# Substitutions in a minibinder against a bacterial nucleotidyltransferase

## The starting design and how it sits

The starting design is a helical minibinder of 92 residues, directed at a bacterial nucleotidyltransferase. All structures and outcomes described here come from computation, not experiment.

Target sequence: MKKTKNGKEIIKILRQNYKVISNTYGVVSIAVFGSYAKNKQKKRSDIDIFVELKEKYKTFDNFMELKFFLEKIVGRKIDLLIKESIREELKSRIFKEAVYV

Starting binder: SEEEREFRELERELFKLFKKARRASSEEELEEVLEEVRELFEEYPDFADDIIDDLEKMIEQAMSYEDADEDYKERLKNIFDRVKEIADEVQQ

Backbone model:
């Protein structure tokens, strides 16, 4: 059984793929939050990520394809959020713990 | 894990069918795609609820952008409702 990657390893993978993330999927910024950002992830923890997208890339199809690409390169399920769509009551916690790529 | 990898692959397959359903140009074409969706859920019924929950979350975020085309949003919601109905039926 493979060891669970930590947040730093996830950030490294995302940085290595930043050109594709930015150019293909229109990502302006990308950050890890939640358990992986706090180094409290469990074996089955999903990776929490939020992104800012360029206007013309704000489509359901692009969002889902980005999610699948991120899952492919990190090897684990991604809970993907659009930064601007994060519920107001969650913003303070999420932004406080976020680690930008 | 093997189960997690299988889940991600099934979710990707459902997304492809969901996209195909949204692009269907006739009710007959749509029903053919929805039958493929039913077959997928029947083969893997234990994943249906979680996949629907993920799809719903992604749709809700896509719907929150105020500049999105209203026809696009309506089609997305319509097809999601049909897919969710199938998932519910398979689990009965």
């Amino acid at each position: 059984m493979k060891k669970t990657k930590n947040g730093k390893e996830i950030i490294k993978i995302l940085r290595q793929n930043y050109k594709v993330i930015s150019n293909t999927y229109g990502v302006v910024s990308i950050a890890v939050f939640g358990s992986y950002a706090k180094n409290k992830q469990k074996k089955r923890s999903d990776i929490d990520i939020f992104v800012e997208l360029k206007e013309k890339y704000k489509t359901f199809d692009n969002f889902m394809e980005l999610k699948f690409f991120l899952e492919k390169i990190v090897g684990r399920k991604i809970d993907l959020l659009i930064k601007e769509s994060i519920r107001e009551e969650l913003k303070s916690r999420i932004f406080k713990e976020a680690v930008y790529v | 894990s093997e189960e997690e990898r299988e889940f991600r692959e099934l979710e990707r397959e459902l997304f492809k069918l969901f996209k195909k359903a949204r692009r269907a140009s006739s009710e007959e074409e749509l029903e053919e795609v929805l039958e493929e969706v039913r077959e997928l859920f029947e083969e893997y019924p234990d994943f249906a609820d979680d996949i629907i929950d993920d799809l719903e979350k992604m749709i809700e975020q896509a719907m929150s952008y105020e500049d999105a085309d209203e026809d696009y949003k309506e089609r997305l919601k319509n097809i999601f409702d049909r897919v969710k109905e199938i998932a519910d039926e398979v689990q009965q």

The binder lays helices 1 and 3 against a target helix that exposes F60, F63, M64 and F68, bordered by the charged D61, E65 and K67. Target F60 is surrounded by binder F15, F18, L55, I59 and A62, along with Y72 and L76 from helix 4. On one flank, the start of binder helix 1 meets the target loop carrying R76 and K77. Elsewhere, binder Q61 hydrogen-bonds to the backbone of a target strand.

Each mutant is made from the running best and compared with it, beginning with this design.

## E4K/K19L/I59Q

Binder E4 forms a salt bridge with target R76 and a hydrogen bond to the K77 backbone. Binder K19 touches target D61 and pairs with E65, while binder I59 rests on target F60.

The modelled interaction gets much weaker. K4 now sits near the like charge of target R76, L19 trades its salt bridge for broader packing, and Q59 only grazes target F60. Any of these could contribute.

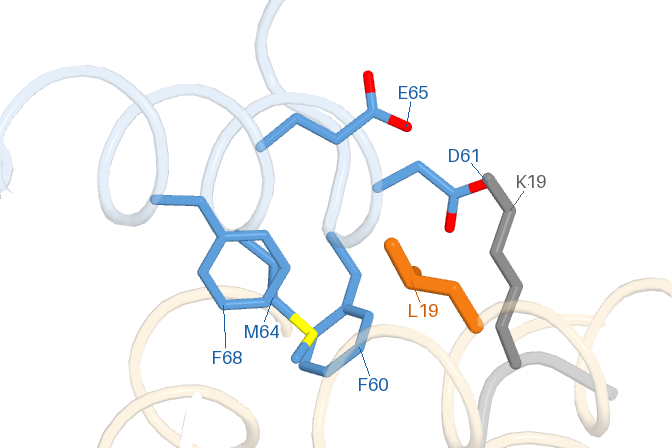
K19L beside target F60, D61, M64, E65 and F68, with the old side chain gray, the new one orange and target residues blue. In every panel, a dashed line is a polar contact in that particular model; the text follows the consensus of the predictions, so the two can differ.

## F7N/R12K/F15I

Binder F7 lies against target K77, and binder R12 against target F68. F15 spans target F60, D61, M64, E65 and F68.

This mutant comes out behind in the prediction. Neither N7 nor K12 keeps a stable contact, and I15 no longer reaches target F60 or D61. Reduced packing along helix 1 is a plausible cause, though the three effects cannot be separated.

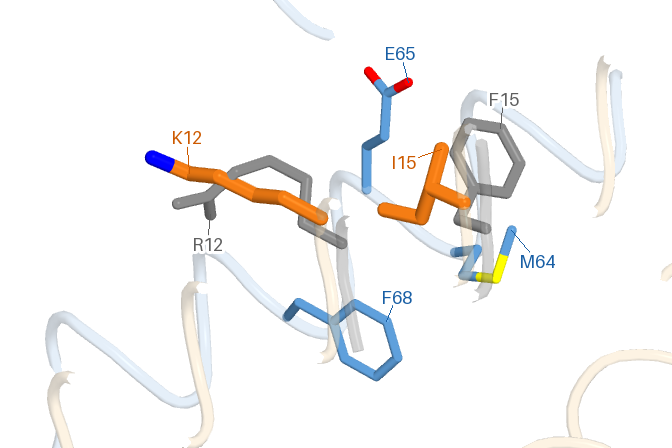
F15I and R12K near target M64, E65 and F68, with the old binder laid onto the new pose.

## R8E/E11Q/F15L

Binder R8 touches target E71, R76 and K77. Binder E11 pairs with target K67, and F15 covers the patch around target M64.

The mutant falls far behind in the prediction, and no reliable pose emerges from which to read contacts. Placing an acid near target E71, removing a salt bridge and giving up an aromatic ring may all play a part.

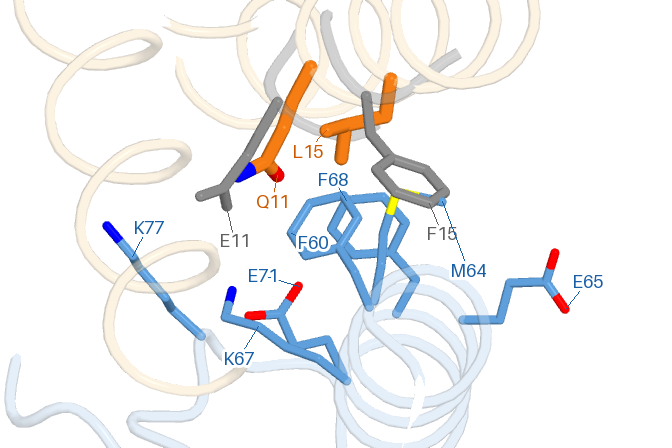
F15L and E11Q with target residues including F60, M64, K67, F68 and E71.

## F15V

Here only F15 changes, the binder ring that stretches between target F60 and F68.

The result is a much weaker modelled interaction. Valine reaches just M64 and F68 on the target, and binder E4 and F7 lose contacts with the target's basic loop. A short, branched side chain probably underfills the site and alters how helix 1 sits.

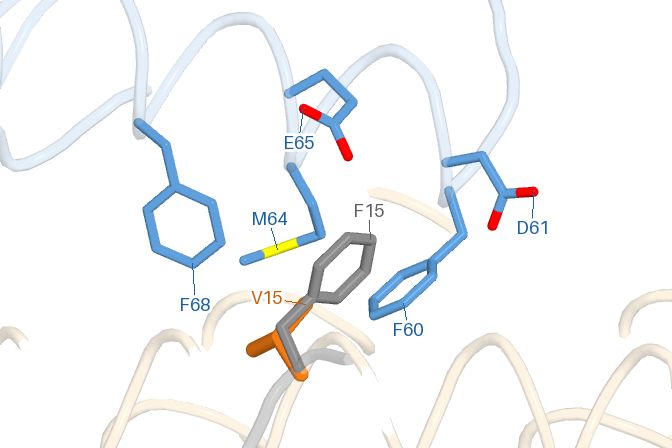
F15V facing target F60, D61, M64, E65 and F68.

## F15L

Leucine now replaces the same ring over target F60, M64 and F68.

The modelled interaction gets weaker. L15 touches only target M64, and binder E4 and R8 come away from target R76. Hydrophobic character alone seems insufficient here, likely because leucine lacks the reach and flat face of a ring.

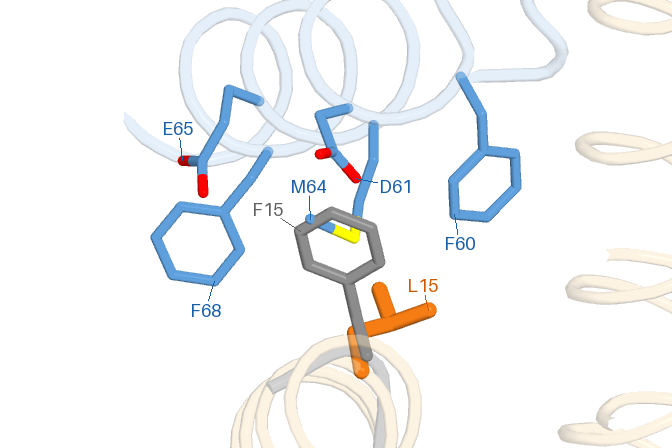
F15L facing target F60, D61, M64, E65 and F68.

## K19M

Binder K19 lies along target D61 and offers its positive charge to target E65. Methionine is similar in shape but neutral.

In the prediction, this mutant comes out far behind. M19 contacts target F60, D61 and M64, but the salt bridge is gone and binder E4 and R8 lose packing against target R76. This suggests that charge is worth more than added nonpolar contact beside the acidic patch.

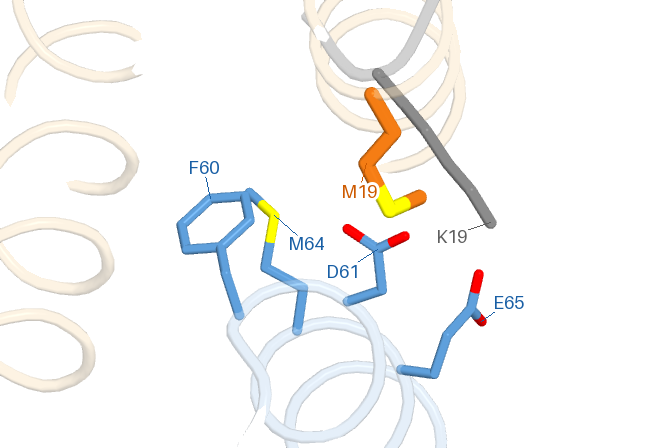
K19M beside target F60, D61, M64 and E65.

## F15Y

Besides its hydrophobic partners, binder F15 touches the target acids D61 and E65. Tyrosine adds a hydroxyl to the ring.

The modelled interaction gets much stronger. Y15 retains the ring's packing and hydrogen-bonds to both acids, while binder Y72 gains hydrogen bonds to target D61. Tyrosine probably suits this mixed surface by serving its nonpolar and polar parts together. F15Y is carried forward in the new running best.

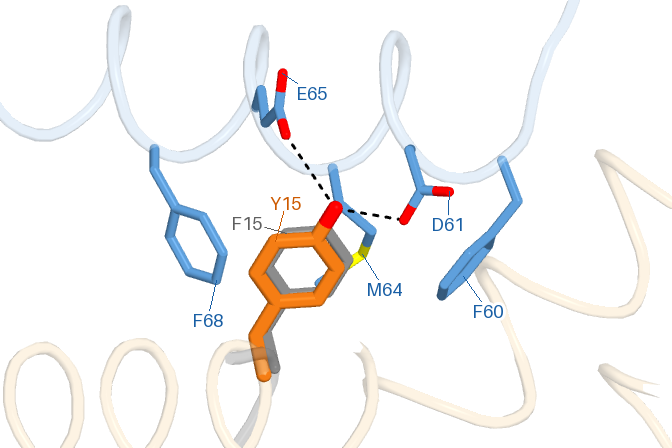
F15Y facing target F60, D61, M64, E65 and F68.

## D54W

On binder helix 3, D54 forms a salt bridge with target K77.

The prediction is essentially unchanged, so the substitution is not kept. W54 lies against target M64 and F68, and binder E11 picks up a salt bridge to target K77, while binder E4 and F7 lose contacts with that loop. Gains and losses appear to cancel.

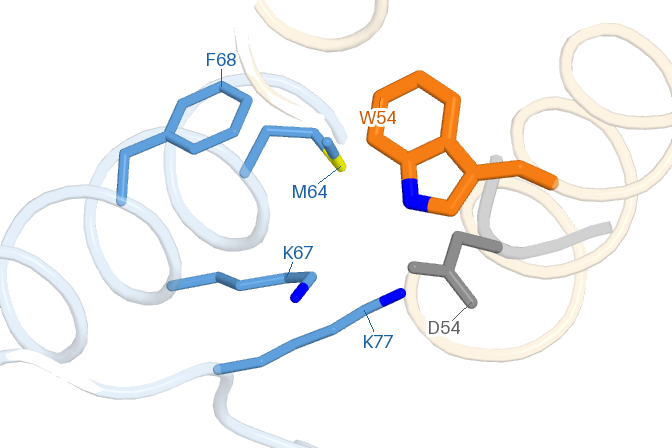
D54W with target M64, K67, F68 and K77.

## E4W

In the running best, binder E4 rests against target R76 and hydrogen-bonds to the K77 backbone.

Tryptophan weakens the modelled interaction. It spreads over target E71, G75, R76 and K77, but the hydrogen bond disappears and binder R8 loses its packing there. The large ring seems to displace a useful neighbor.

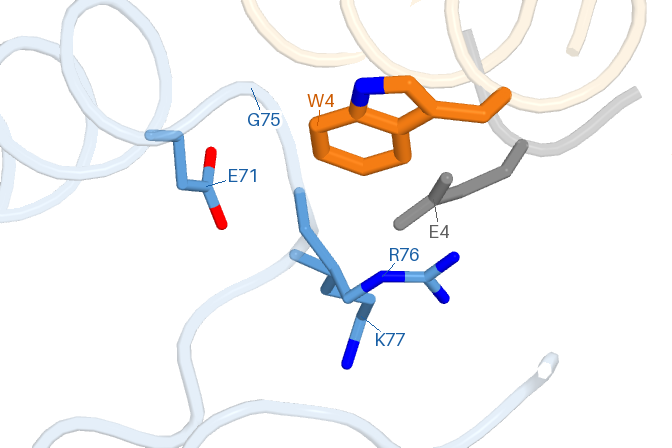
E4W beside target E71, G75, R76 and K77.

## E4Y

Tyrosine takes the place of the same glutamate, next to target R76 and the K77 backbone.

This mutant also comes out behind in the prediction. Y4 touches both residues without the backbone hydrogen bond, and binder R8 again loses its packing. The two aromatic mutants suggest that this basic loop is better matched by an acid.

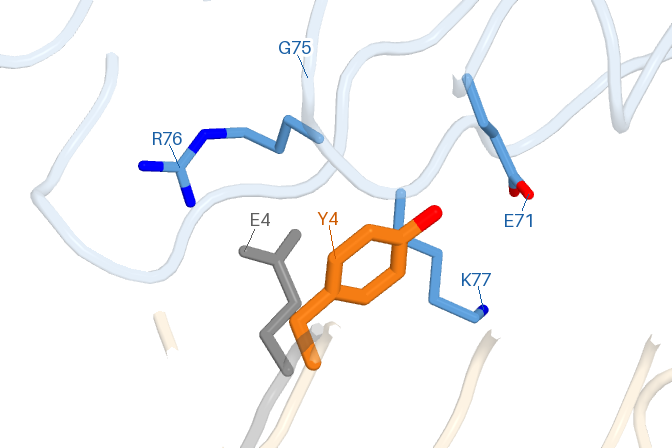
E4Y beside target E71, G75, R76 and K77.

## R22G/Q61N/D67E

Binder R22 touches target F60 and pairs with target D61. Binder Q61 hydrogen-bonds to the backbone of target L80 and I82, and binder D67 sits near target E55.

Together the substitutions make the modelled interaction much weaker. G22 has no lasting contact, the shorter N61 keeps the bond to L80 but not I82, and E67 remains near a like charge. Lost polar contacts probably matter, and glycine may also destabilize helix 1.

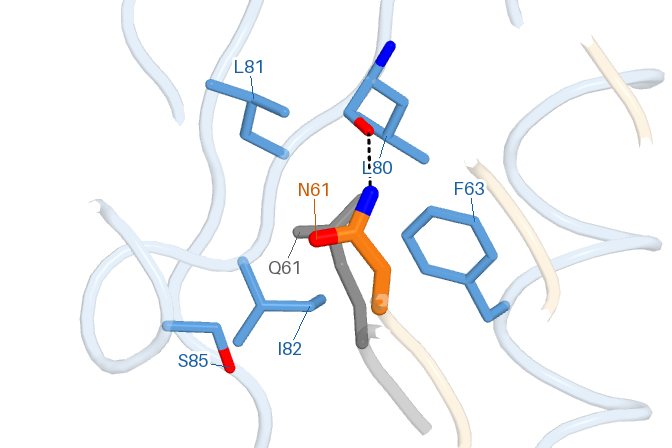
Q61N with target F63, L80, L81, I82 and S85.

## I59V/Q61I/A62S

Binder I59 and A62 both touch target F60, while Q61 bonds to the target strand.

The prediction puts this mutant behind the running best. V59 and S62 still contact F60. I61 touches target F63 and I82, but its side chain cannot make hydrogen bonds. Losing the bonds to the strand is a likely explanation, although Q61I is not tested alone.

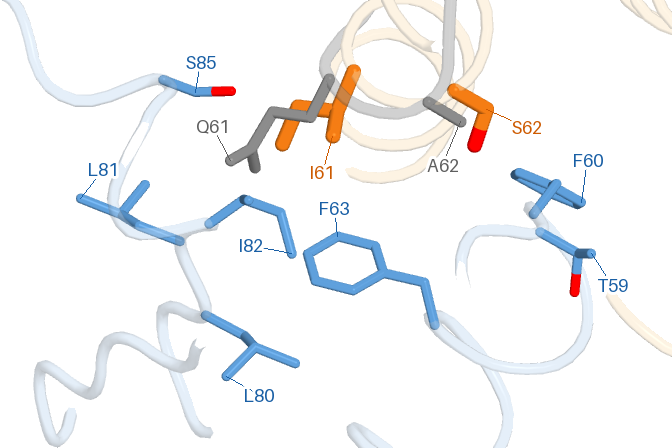
Q61I and A62S with target residues including F60, F63, L80 and I82.

## M58W/S64R/Y65G

Binder M58 sits against target F63, M64 and K67. S64 hydrogen-bonds to target S85, and the binder's loop residue Y65 covers target K58, T59 and I82.

A weaker modelled interaction follows. W58 exchanges target F63 for F68, R64 still engages target S85, and G65 makes no consistent contact. The missing ring at 65 or the added bulk at 58 could be responsible.

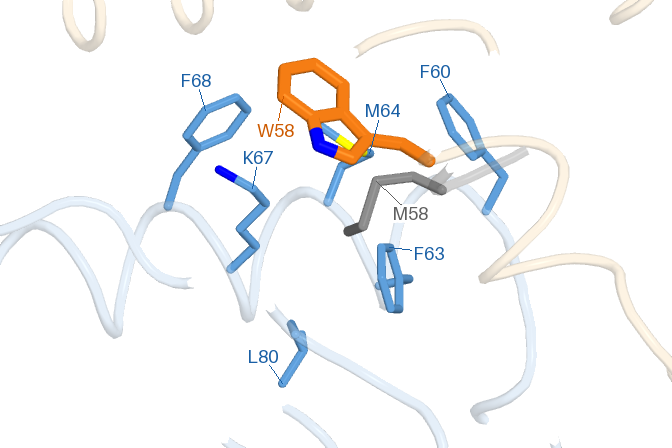
M58W with target residues including F63, M64, K67 and F68.

## F7L/K19G/Y65R

Binder F7 touches target K77, K19 pairs with target E65, and Y65 lies on target K58, T59 and I82.

This combination comes out far behind in the prediction, with a placement too uncertain to assign contacts. Removing the charge at 19 fits the K19M result, and arginine near target K58 may add repulsion, but both are inferences.

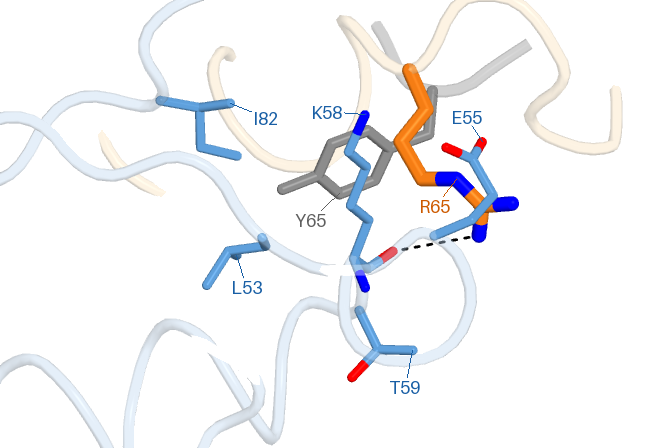
Y65R with target L53, E55, K58, T59 and I82.

## E4Y/Y15L/M58W

Binder E4 engages the target's basic loop, Y15 hydrogen-bonds to target D61 and E65, and M58 touches target F63, M64 and K67.

The modelled interaction becomes much weaker, and the binder finds no dependable pose. Tyrosine at 4 and leucine at 15 each fare worse as single substitutions, so their costs may accumulate. The share due to M58W is unknown.

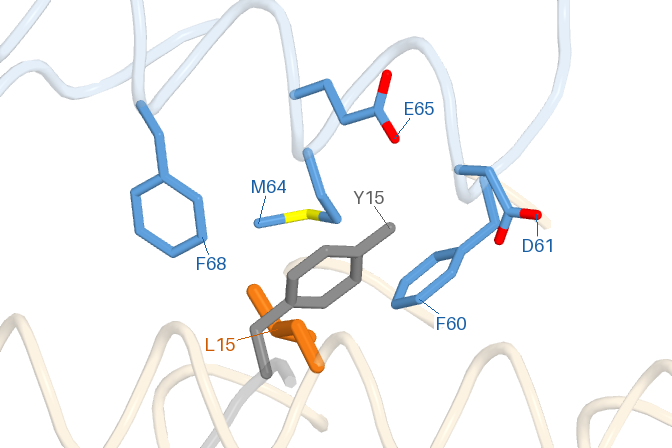
Y15L with target F60, D61, M64, E65 and F68.

## E9R/M58N/Y65F

Binder E9 has no regular contact with the target. M58 touches target F63, M64 and K67, and binder Y65 covers target K58, T59 and I82.

This mutant comes out ahead in the prediction, and all three substitutions are kept. R9 stays off the interface, N58 retains methionine's partners, and F65 additionally reaches target L53. Binder Q61 gains a hydrogen bond to target S85, although Y15 loses its bond to target E65. Better nonpolar packing at 65 is one possible reason, but no substitution can be credited alone.

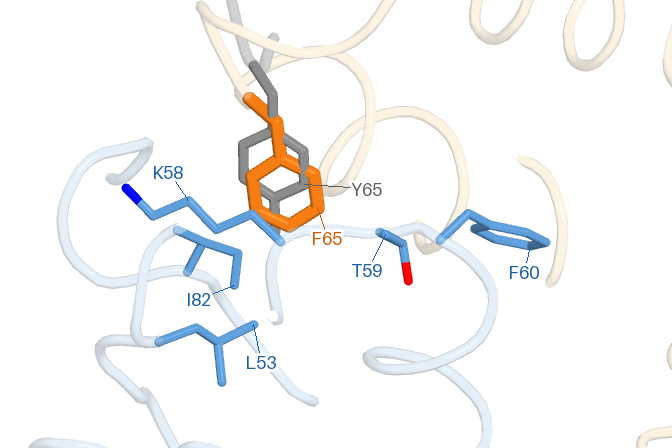
Y65F with target L53, K58, T59, F60 and I82.

## The resulting design

The best design overall carries E9R/F15Y/M58N/Y65F. Its interface is predicted with confidence, and its modelled interaction is much stronger than that of the starting design.

Final binder: SEEEREFRRLERELYKLFKKARRASSEEELEEVLEEVRELFEEYPDFADDIIDDLEKNIEQAMSFEDADEDYKERLKNIFDRVKEIADEVQQ

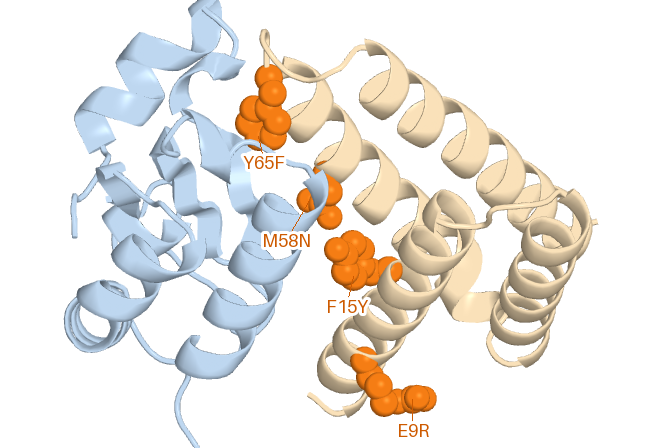
The whole final complex, with the target pale blue, the binder pale orange and side chains that differ from the start as orange spheres.

## What this target wants from a binder

The predictions favor an aromatic ring at binder position 15, best of all a tyrosine that covers target F60, M64 and F68 while hydrogen-bonding to D61. The favored designs also enclose target F60 with binder F18, I59, A62, Y72 and L76.

Around this core they keep matched polar partners: lysine at 19 for target E65, arginine at 22 for target D61, glutamate at 4 for the basic loop, and glutamine at 61 for the strand backbone. They also keep an aromatic ring at binder position 65, while 58 accommodates methionine or asparagine. The evidence for positions 22, 58, 61 and 65 comes only from combined substitutions and is less certain.

The predictions argue against aliphatic residues at 15, loss of the positive charge at 19 and bulky aromatics at 4. At the rim of this site, trading a salt bridge or hydrogen bond for more nonpolar contact brings no predicted gain at positions 4, 19 or 54.